Student: The target is a carrier domain-containing protein from Thalassobaculum: MSAERFETVCAVVAETLDVDRAEIDADTCSATLPLWDSLAHLMIINAVEKRFDIVLPRRDAYTVRNVGELAGLVDRQLATGA

The starting antibody Fv, numbered sequentially along each chain, is: VH: EVQLQESGAELMKPGASVKISCKATGYNFTRSNIEWIKQRPGHSLEWIGEIVPMVNFTYYNEKVKGKVTFTADASSNTAYMQLSSLTSEDSAVYYCARAQGGLDYWGQGTTLTVSS VL: DIELTQSPATLSVTPGDSVSLSCRASQSVGYFLHWYQQKSHESPRLLIKYASTLMSGIPSRFSGSGSGTDFTLSINSVETEDFGVYFCQQTYYGPPTFGGGTKLDIK

Predicted starting complex, target first:
Amino acid sequence: MSAERFETVCAVVAETLDVDRAEIDADTCSATLPLWDSLAHLMIINAVEKRFDIVLPRRDAYTVRNVGELAGLVDRQLATGA
Amino acid sequence: EVQLQESGAELMKPGASVKISCKATGYNFTRSNIEWIKQRPGHSLEWIGEIVPMVNFTYYNEKVKGKVTFTADASSNTAYMQLSSLTSEDSAVYYCARAQGGLDYWGQGTTLTVSS
Amino acid sequence: DIELTQSPATLSVTPGDSVSLSCRASQSVGYFLHWYQQKSHESPRLLIKYASTLMSGIPSRFSGSGSGTDFTLSINSVETEDFGVYFCQQTYYGPPTFGGGTKLDIK
């Protein structure tokens, strides 16, 4: 996974949550950021799918644990051509 | 301090059902996934599945589909795993664990013994 | 399912020795590889997440390296409390899977 792709994912998350980019790192998740509630989670998945023109599998979208895993899912999905 | 407290050891007969509890304290229960892990004596760890309380989602290892049901009660910060139609192959220690980039906190384990 | 092969199965050492434990994945899992320690009669304990990130409270003598298919857990100067079984786990592909473990025994 490229640093550029990871940075784009972080930027999408920060933009979606309307927080400073500095608040977002690989460990950022619902447990560490109160603004990341269930609605925000769905919005983040949508924004990431739109930004990369991909569809994340439903299980992956619901179970992703933090921003680092989200970036890994994006990378995996792009590698499979979806 | 994050803690996961599981229910006590169970001795069951074949064909019965059992429900193991996992009470979470020290963090916001709905903001992390709970995963369930099986360990038979002398074997490695086997992932059973997970529950995502925030979006009310469950996912099971295909190998245990139909045997296991996960539930969660946010009002008591407790996750549950029910095993049905018990056989001797279900005898194991069962752990619940919090998933937040790896399984960072584990319950103490619940020993299930199924004897004929 | 992704198979994780850990080697050696058992490693007998004297306190003070430095050791390396191997975990090999059947296909690339990126850096989504975690290491756990399980002492006798205890729950597993997360040591290292994402191949190389040491968890808070874990002694600095533990370190992890690798990516893709080949991963290593290193312990510099083993202490008596380090004896137990070490498991690797991948979380890149569903279902998550664990290796068979490496038992670290006192010689």
């Amino acid at each position: 996974m490229s640093a550029e792709r990871f940075e784009t994912v972080c930027a999408v998350v920060a933009e979606t949550l309307d927080v400073d980019r500095a608040e977002i790192d690989a460990d950022t998740c619902s447990a560490t950021l109160p603004l990341w509630d269930s609605l925000a989670h769905l919005m983040i998945i949508n924004a990431v799918e739109k930004r990369f023109d991909i569809v994340l599998p439903r299980r992956d979208a619901y179970t992703v644990r933090n921003v680092g895993e989200l970036a890994g899912l994006v990378d995996r999905q792009l590698a499979t051509g979806a | 301090e994050v803690q996961l407290q599981e229910s006590g050891a169970e001795l069951m007969k074949p064909g019965a059902s059992v429900k193991i509890s996992c009470k979470a304290t020290g963090y916001n229960f709905t903001r992390s996934n709970i995963e369930w892990i099986k360990q038979r004596p002398g074997h490695s760890l086997e992932w059973i599945g997970e529950i995502v309380p925030m979006v009310n989602f469950t996912y099971y290892n295909e190998k245990v589909k139909g045997k296991v049901t996960f539930t969660a009660d946010a009002s008591s910060n407790t996750a549950y795993m029910q095993l049905s139609s018990l056989t001797s192959e279900d005898s194991a220690v069962y752990y619940c664990a919090r998933a937040q980039g790896g399984l960072d906190y584990w319950g103490q384990g619940t020993t299930l013994t199924v004897s004929s | 399912d992704i198979e994780l092969t850990q080697s050696p199965a058992t490693l007998s050492v004297t306190p003070g020795d430095s050791v390396s434990l191997s975990c090999r994945a059947s296909q690339s899992v990126g850096y989504f590889l975690h290491w756990y320690q399980q002492k006798s009669h205890e729950s597993p304990r997360l040591l290292i997440k994402y191949a190389s990130t040491l968890m808070s409270g874990i002694p600095s003598r533990f370190s992890g390296s690798g990516s893709g298919t080949d991963f290593t857990l290193s312990i510099n100067s083993v202490e008596t409390e380090d004896f137990g079984v070490y498991f690797c786990q991948q979380t890149y592909y569903g279902p998550p899977t664990f290796g068979g473990g490496t038992k670290l025994d006192i010689k």

Tutor: All structures and binding changes here are computed, with each variant judged by a structure prediction model's score for its interface rather than by measurement.

Student: What comes of the first trial, H:R31E with L:Y92F?

Tutor: A large predicted loss. On the heavy chain, H:R31 in CDR-H1 hydrogen-bonds to the target's S30 and the backbone of S30, P34 and W36, and rests against A31 and D37. Glutamate cannot donate those bonds and may repel D37. On the light chain, L:Y92 in CDR-L3 contacts the target's R76. The variant has no reliable pose, and the swaps' effects cannot be separated.

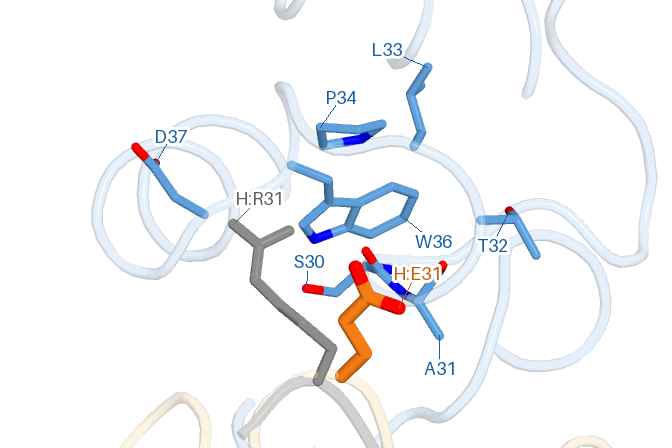
H:R31E overlaid on the earlier pose near target S30, P34, W36 and D37, with the old side chain gray, the new orange and the target blue. Only one of the repeated predictions is pictured each time, with dashes for its possible hydrogen bonds; only those that persist from model to model count as bonds in the text.

Student: And H:R31F with H:G101N?

Tutor: That pair is predicted to bind much worse, with no dependable placement. Phenylalanine cannot supply arginine's hydrogen bonds, while asparagine adds bulk in CDR-H3, where glycine only grazes target R65 and N66. Either could be responsible.

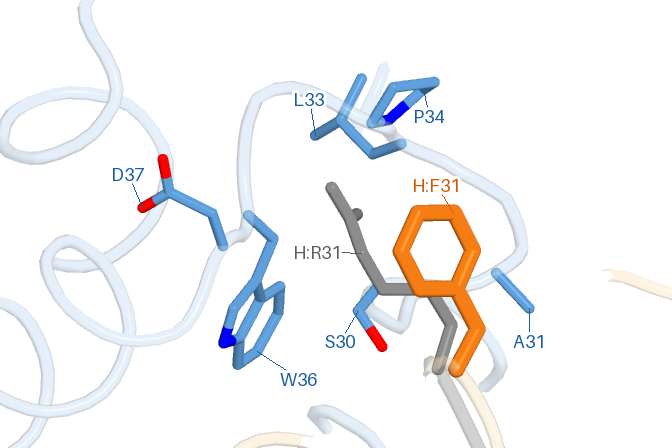
H:R31F beside target S30, P34, W36 and D37.

Student: What about H:F57H alone?

Tutor: It is far inferior by the score. H:F57 in CDR-H2 lies against target R59, Y62 and T63. Histidine's smaller, more polar ring probably covers that patch poorly, though no clear pose emerges to show it.

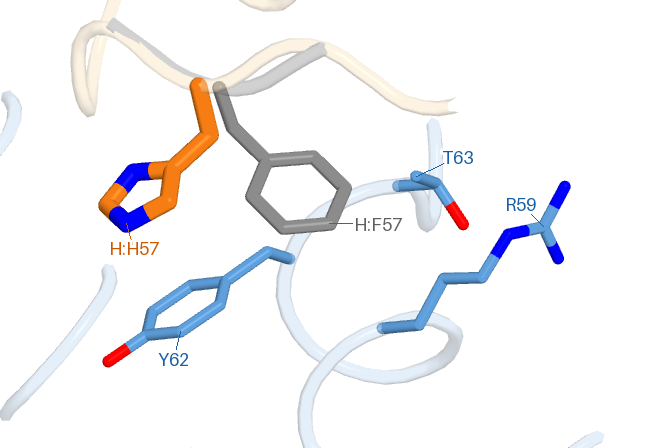
H:F57H with target R59, Y62 and T63.

Student: How does H:E50Y fare?

Tutor: The predicted loss is large, and the pose becomes uncertain. H:E50 in CDR-H2 forms salt bridges with target R59 and R65 and touches T63. Tyrosine removes the charge and adds a bulky ring, and either change might hurt.

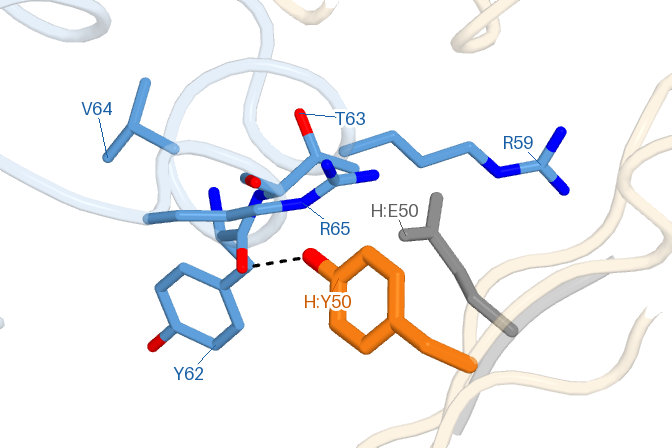
H:E50Y among target R59, T63 and R65.

Student: What if H:G101D is made by itself?

Tutor: It is predicted to bind far worse. Glycine's contacts are faint and aspartate yields no trustworthy pose, so the contacts don't explain it. A negative charge near target D27 and E69 is one possible cause.

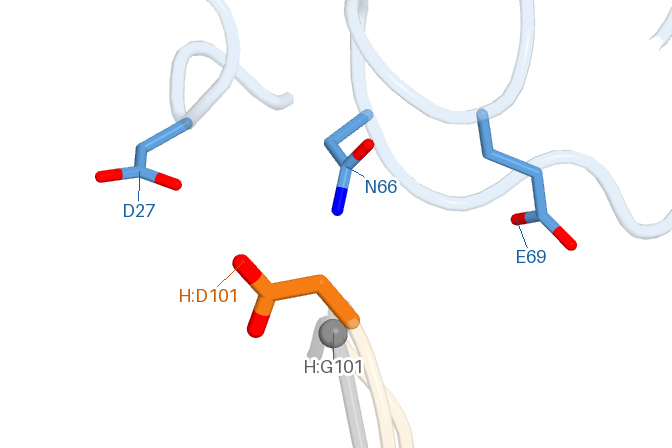
H:G101D near target D27, N66 and E69.

Student: Next, H:R31S with L:Y92K?

Tutor: Another large predicted loss, without a settled pose. Serine is probably too short to span arginine's backbone partners, and lysine brings positive charge toward target R76. This trial cannot tell those effects apart.

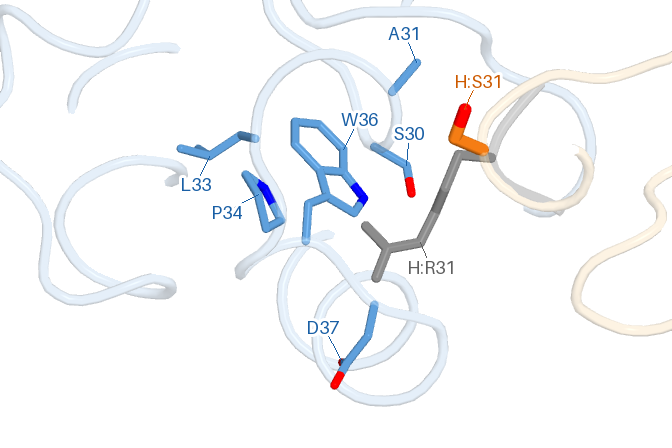
H:R31S overlaid on the earlier pose by target S30, P34, W36 and D37.

Student: Does H:F57L change things?

Tutor: By the score it is much inferior, and the model cannot place it reliably. Leucine stays hydrophobic but lacks a flat ring. Together with histidine, that suggests target R59, Y62 and T63 favor a surface both broad and nonpolar.

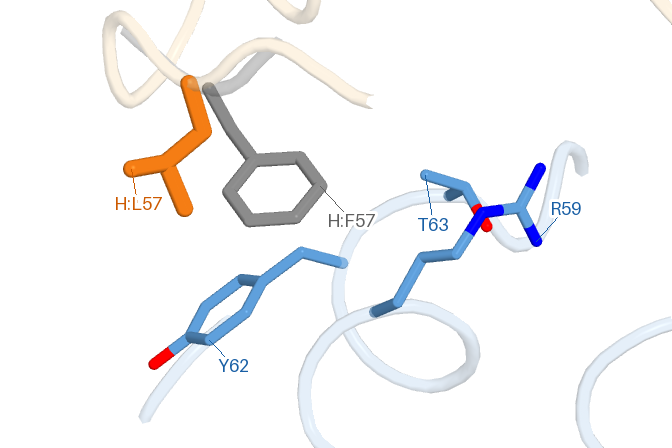
H:F57L facing target R59, Y62 and T63.

Student: And H:A99F with L:F32L?

Tutor: These are predicted to bind much worse. H:A99 in CDR-H3 sits against target R65, where a ring may not fit. L:F32 in CDR-L1 covers helical G68, E69 and G72, whose glycines leave a flat surface suited to a ring. With two swaps and no firm pose, both explanations are tentative.

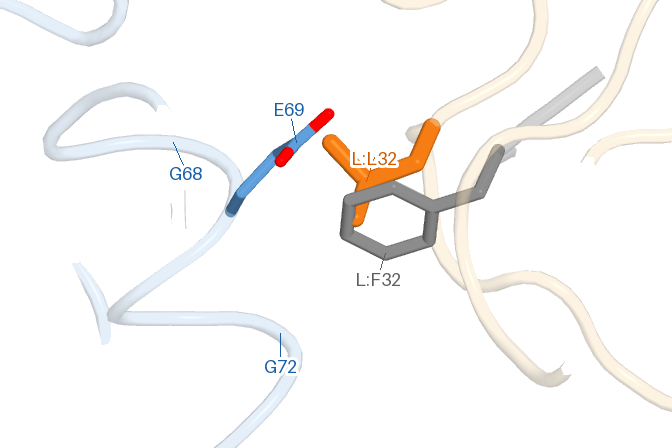
L:F32L over target G68, E69 and G72.

Student: What does H:V55D do?

Tutor: It brings a large predicted loss and no convincing pose. H:V55 in CDR-H2 leans on target Y62, and burying a charge against that ring is probably costly.

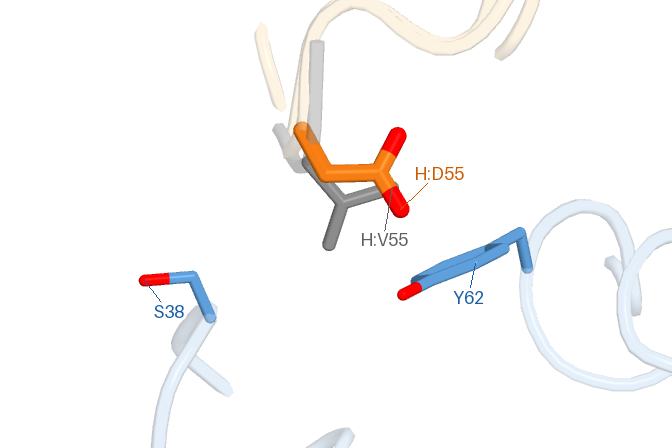
H:V55D overlaid on the earlier pose near target S38 and Y62.

Student: How about H:M54L with H:F57W?

Tutor: Far inferior by the score, with the placement unresolved. Flexible H:M54 in CDR-H2 fits against target S30, D37, S38 and H41. Branched leucine may fit less well, or tryptophan may be too large at H:57.

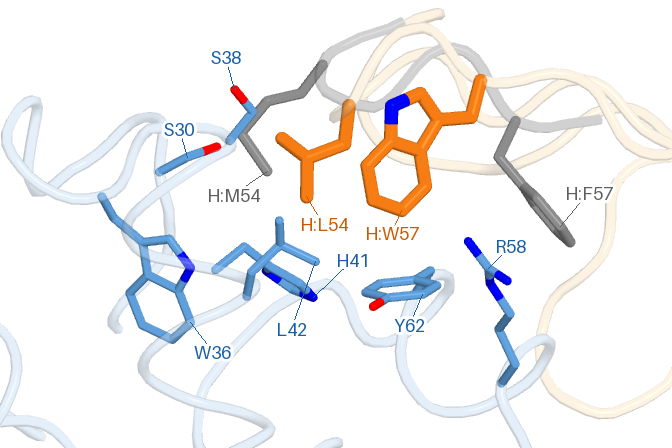
H:M54L and H:F57W with target S30, S38, H41, R58 and Y62.

Student: And H:R31Y with H:F57V?

Tutor: This variant is predicted to bind worse. It adopts a different pose, in which H:Y31 touches and hydrogen-bonds to target S30 but lacks arginine's backbone bonds. H:V57 makes no lasting contact. Both positions give up interactions, so neither takes sole blame.

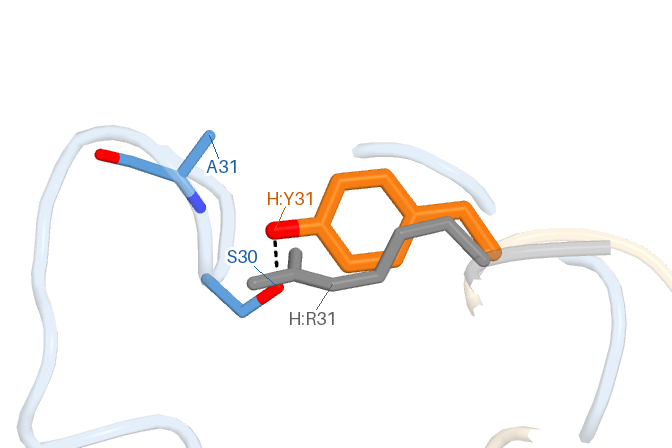
H:R31Y near target S30 and A31, with the old binder overlaid on the new pose.

Student: What happens with H:R31M alone?

Tutor: A large predicted loss, and no reliable pose. Methionine keeps much of arginine's length without its charge or hydrogen-bond donors, so the polar tip appears to be what matters.

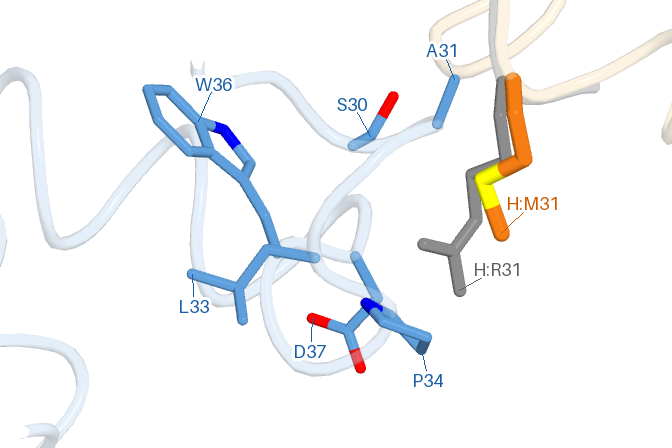
H:R31M beside target S30, P34, W36 and D37.

Student: And H:V55L?

Tutor: It is predicted to bind far better and replaces the starting design as the current lead. Valine touches only target Y62, whereas leucine also reaches S38 and H41. Given the aspartate result, this spot seems to want a nonpolar side chain long enough to span those residues.

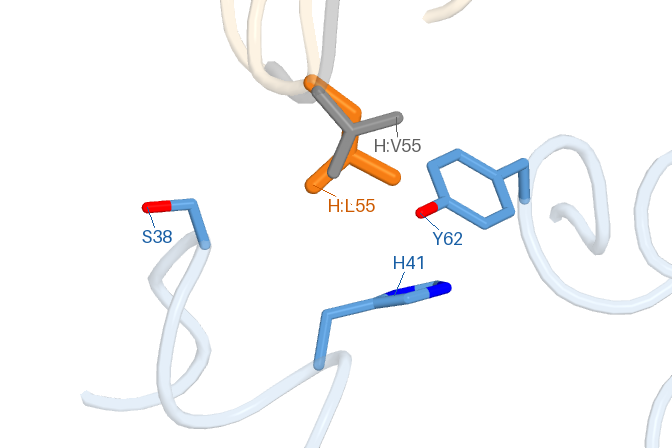
H:V55L with target S38, H41 and Y62.

Student: On that lead, what do L:Y50R and L:M55L do?

Tutor: Together they give a predicted gain, and both carry forward. In CDR-L2, L:Y50's hydrogen bonds to target N66 and E69 give way to a salt bridge from L:R50 to D27. The backbone of H:Q100 also gains a hydrogen bond to N66. L:55 has no persistent target contact before or after, so the charge pairing is the likelier cause, though it isn't isolated.

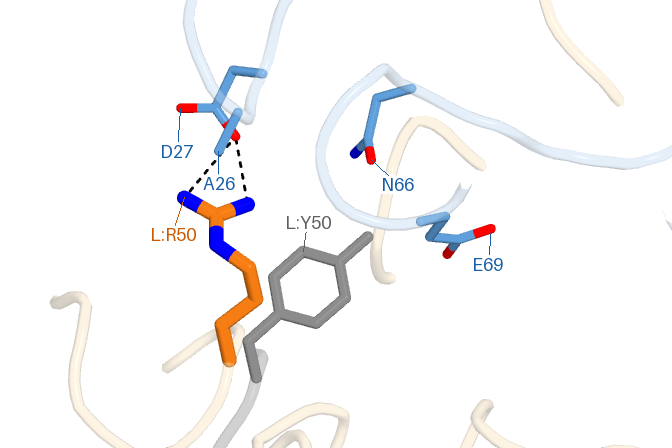
L:Y50R near target D27, N66 and E69.

Student: What about adding H:G101S and L:P96R?

Tutor: The result is superior by the score and becomes the current lead. Where glycine barely reaches the target, H:S101 hydrogen-bonds to D27 and N66. A small, neutral donor may suit this acidic spot in a way aspartate does not.

In CDR-L3, L:P96 only brushes target R59 and R65. L:R96 hydrogen-bonds to T63, including its backbone, forms a salt bridge with E69, and lies against R65 despite their like charges. L:T91 gains contacts with R65 and E69, and H:Y59 with T63, while H:E50 loses its salt bridge to R65. The credit belongs to the pair.

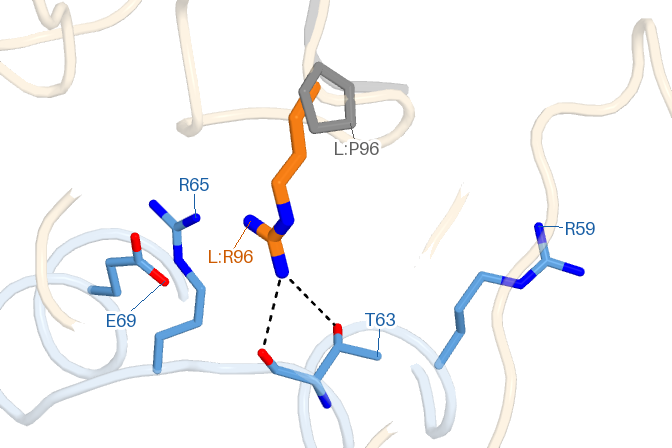
L:P96R among target R59, T63, R65 and E69.

Student: And H:R31V with L:R50A?

Tutor: They are predicted to bind worse than the current lead, so neither is kept. H:V31 still touches target S30 and A31 but makes none of arginine's hydrogen bonds, and L:A50 gives up the D27 salt bridge. H:Q100 also loses its contacts with C29 and N66, and H:S101 its bond to D27. Both swaps plausibly contribute.

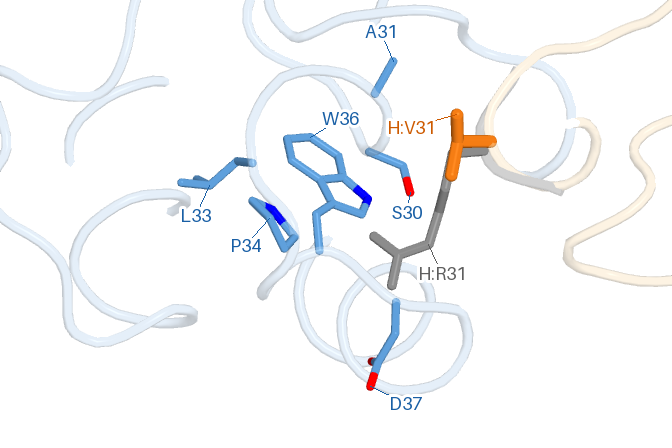
H:R31V beside target S30, A31, P34 and W36.

Student: Which design is best overall?

Tutor: The one carrying H:V55L, H:G101S, L:Y50R, L:M55L and L:P96R. It is predicted to bind far better than the start, with a confidently modelled interface: VH: EVQLQESGAELMKPGASVKISCKATGYNFTRSNIEWIKQRPGHSLEWIGEIVPMLNFTYYNEKVKGKVTFTADASSNTAYMQLSSLTSEDSAVYYCARAQSGLDYWGQGTTLTVSS VL: DIELTQSPATLSVTPGDSVSLSCRASQSVGYFLHWYQQKSHESPRLLIKRASTLLSGIPSRFSGSGSGTDFTLSINSVETEDFGVYFCQQTYYGPRTFGGGTKLDIK

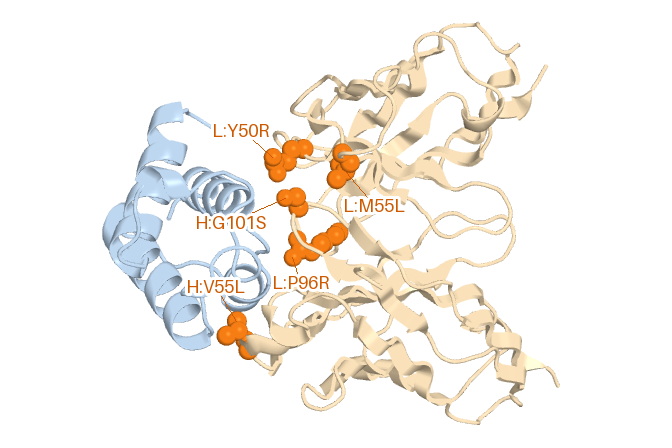
The final complex, with the target pale blue, the binder pale orange and the changed side chains as orange spheres.

Student: So what does this target want from a binder?

Tutor: The predictions favor arginine at H:31, donating hydrogen bonds to the target's S30 to W36 stretch. They favor nonpolar packing from CDR-H2: leucine at H:55 across S38, H41 and Y62, and phenylalanine at H:57 on R59, Y62 and T63. H:M54 and L:F32 also pack against the target, though neither is tested alone.

Around target D27, N66 and E69, they favor positive charges and hydrogen-bond donors, namely L:R50, L:R96 and H:S101, each supported only by paired swaps. L:K49 also pairs with D27, and H:E35 with R65.

They disfavor aspartate at H:55 or H:101, tyrosine at H:50, histidine or leucine at H:57, and giving up the arginine at H:31.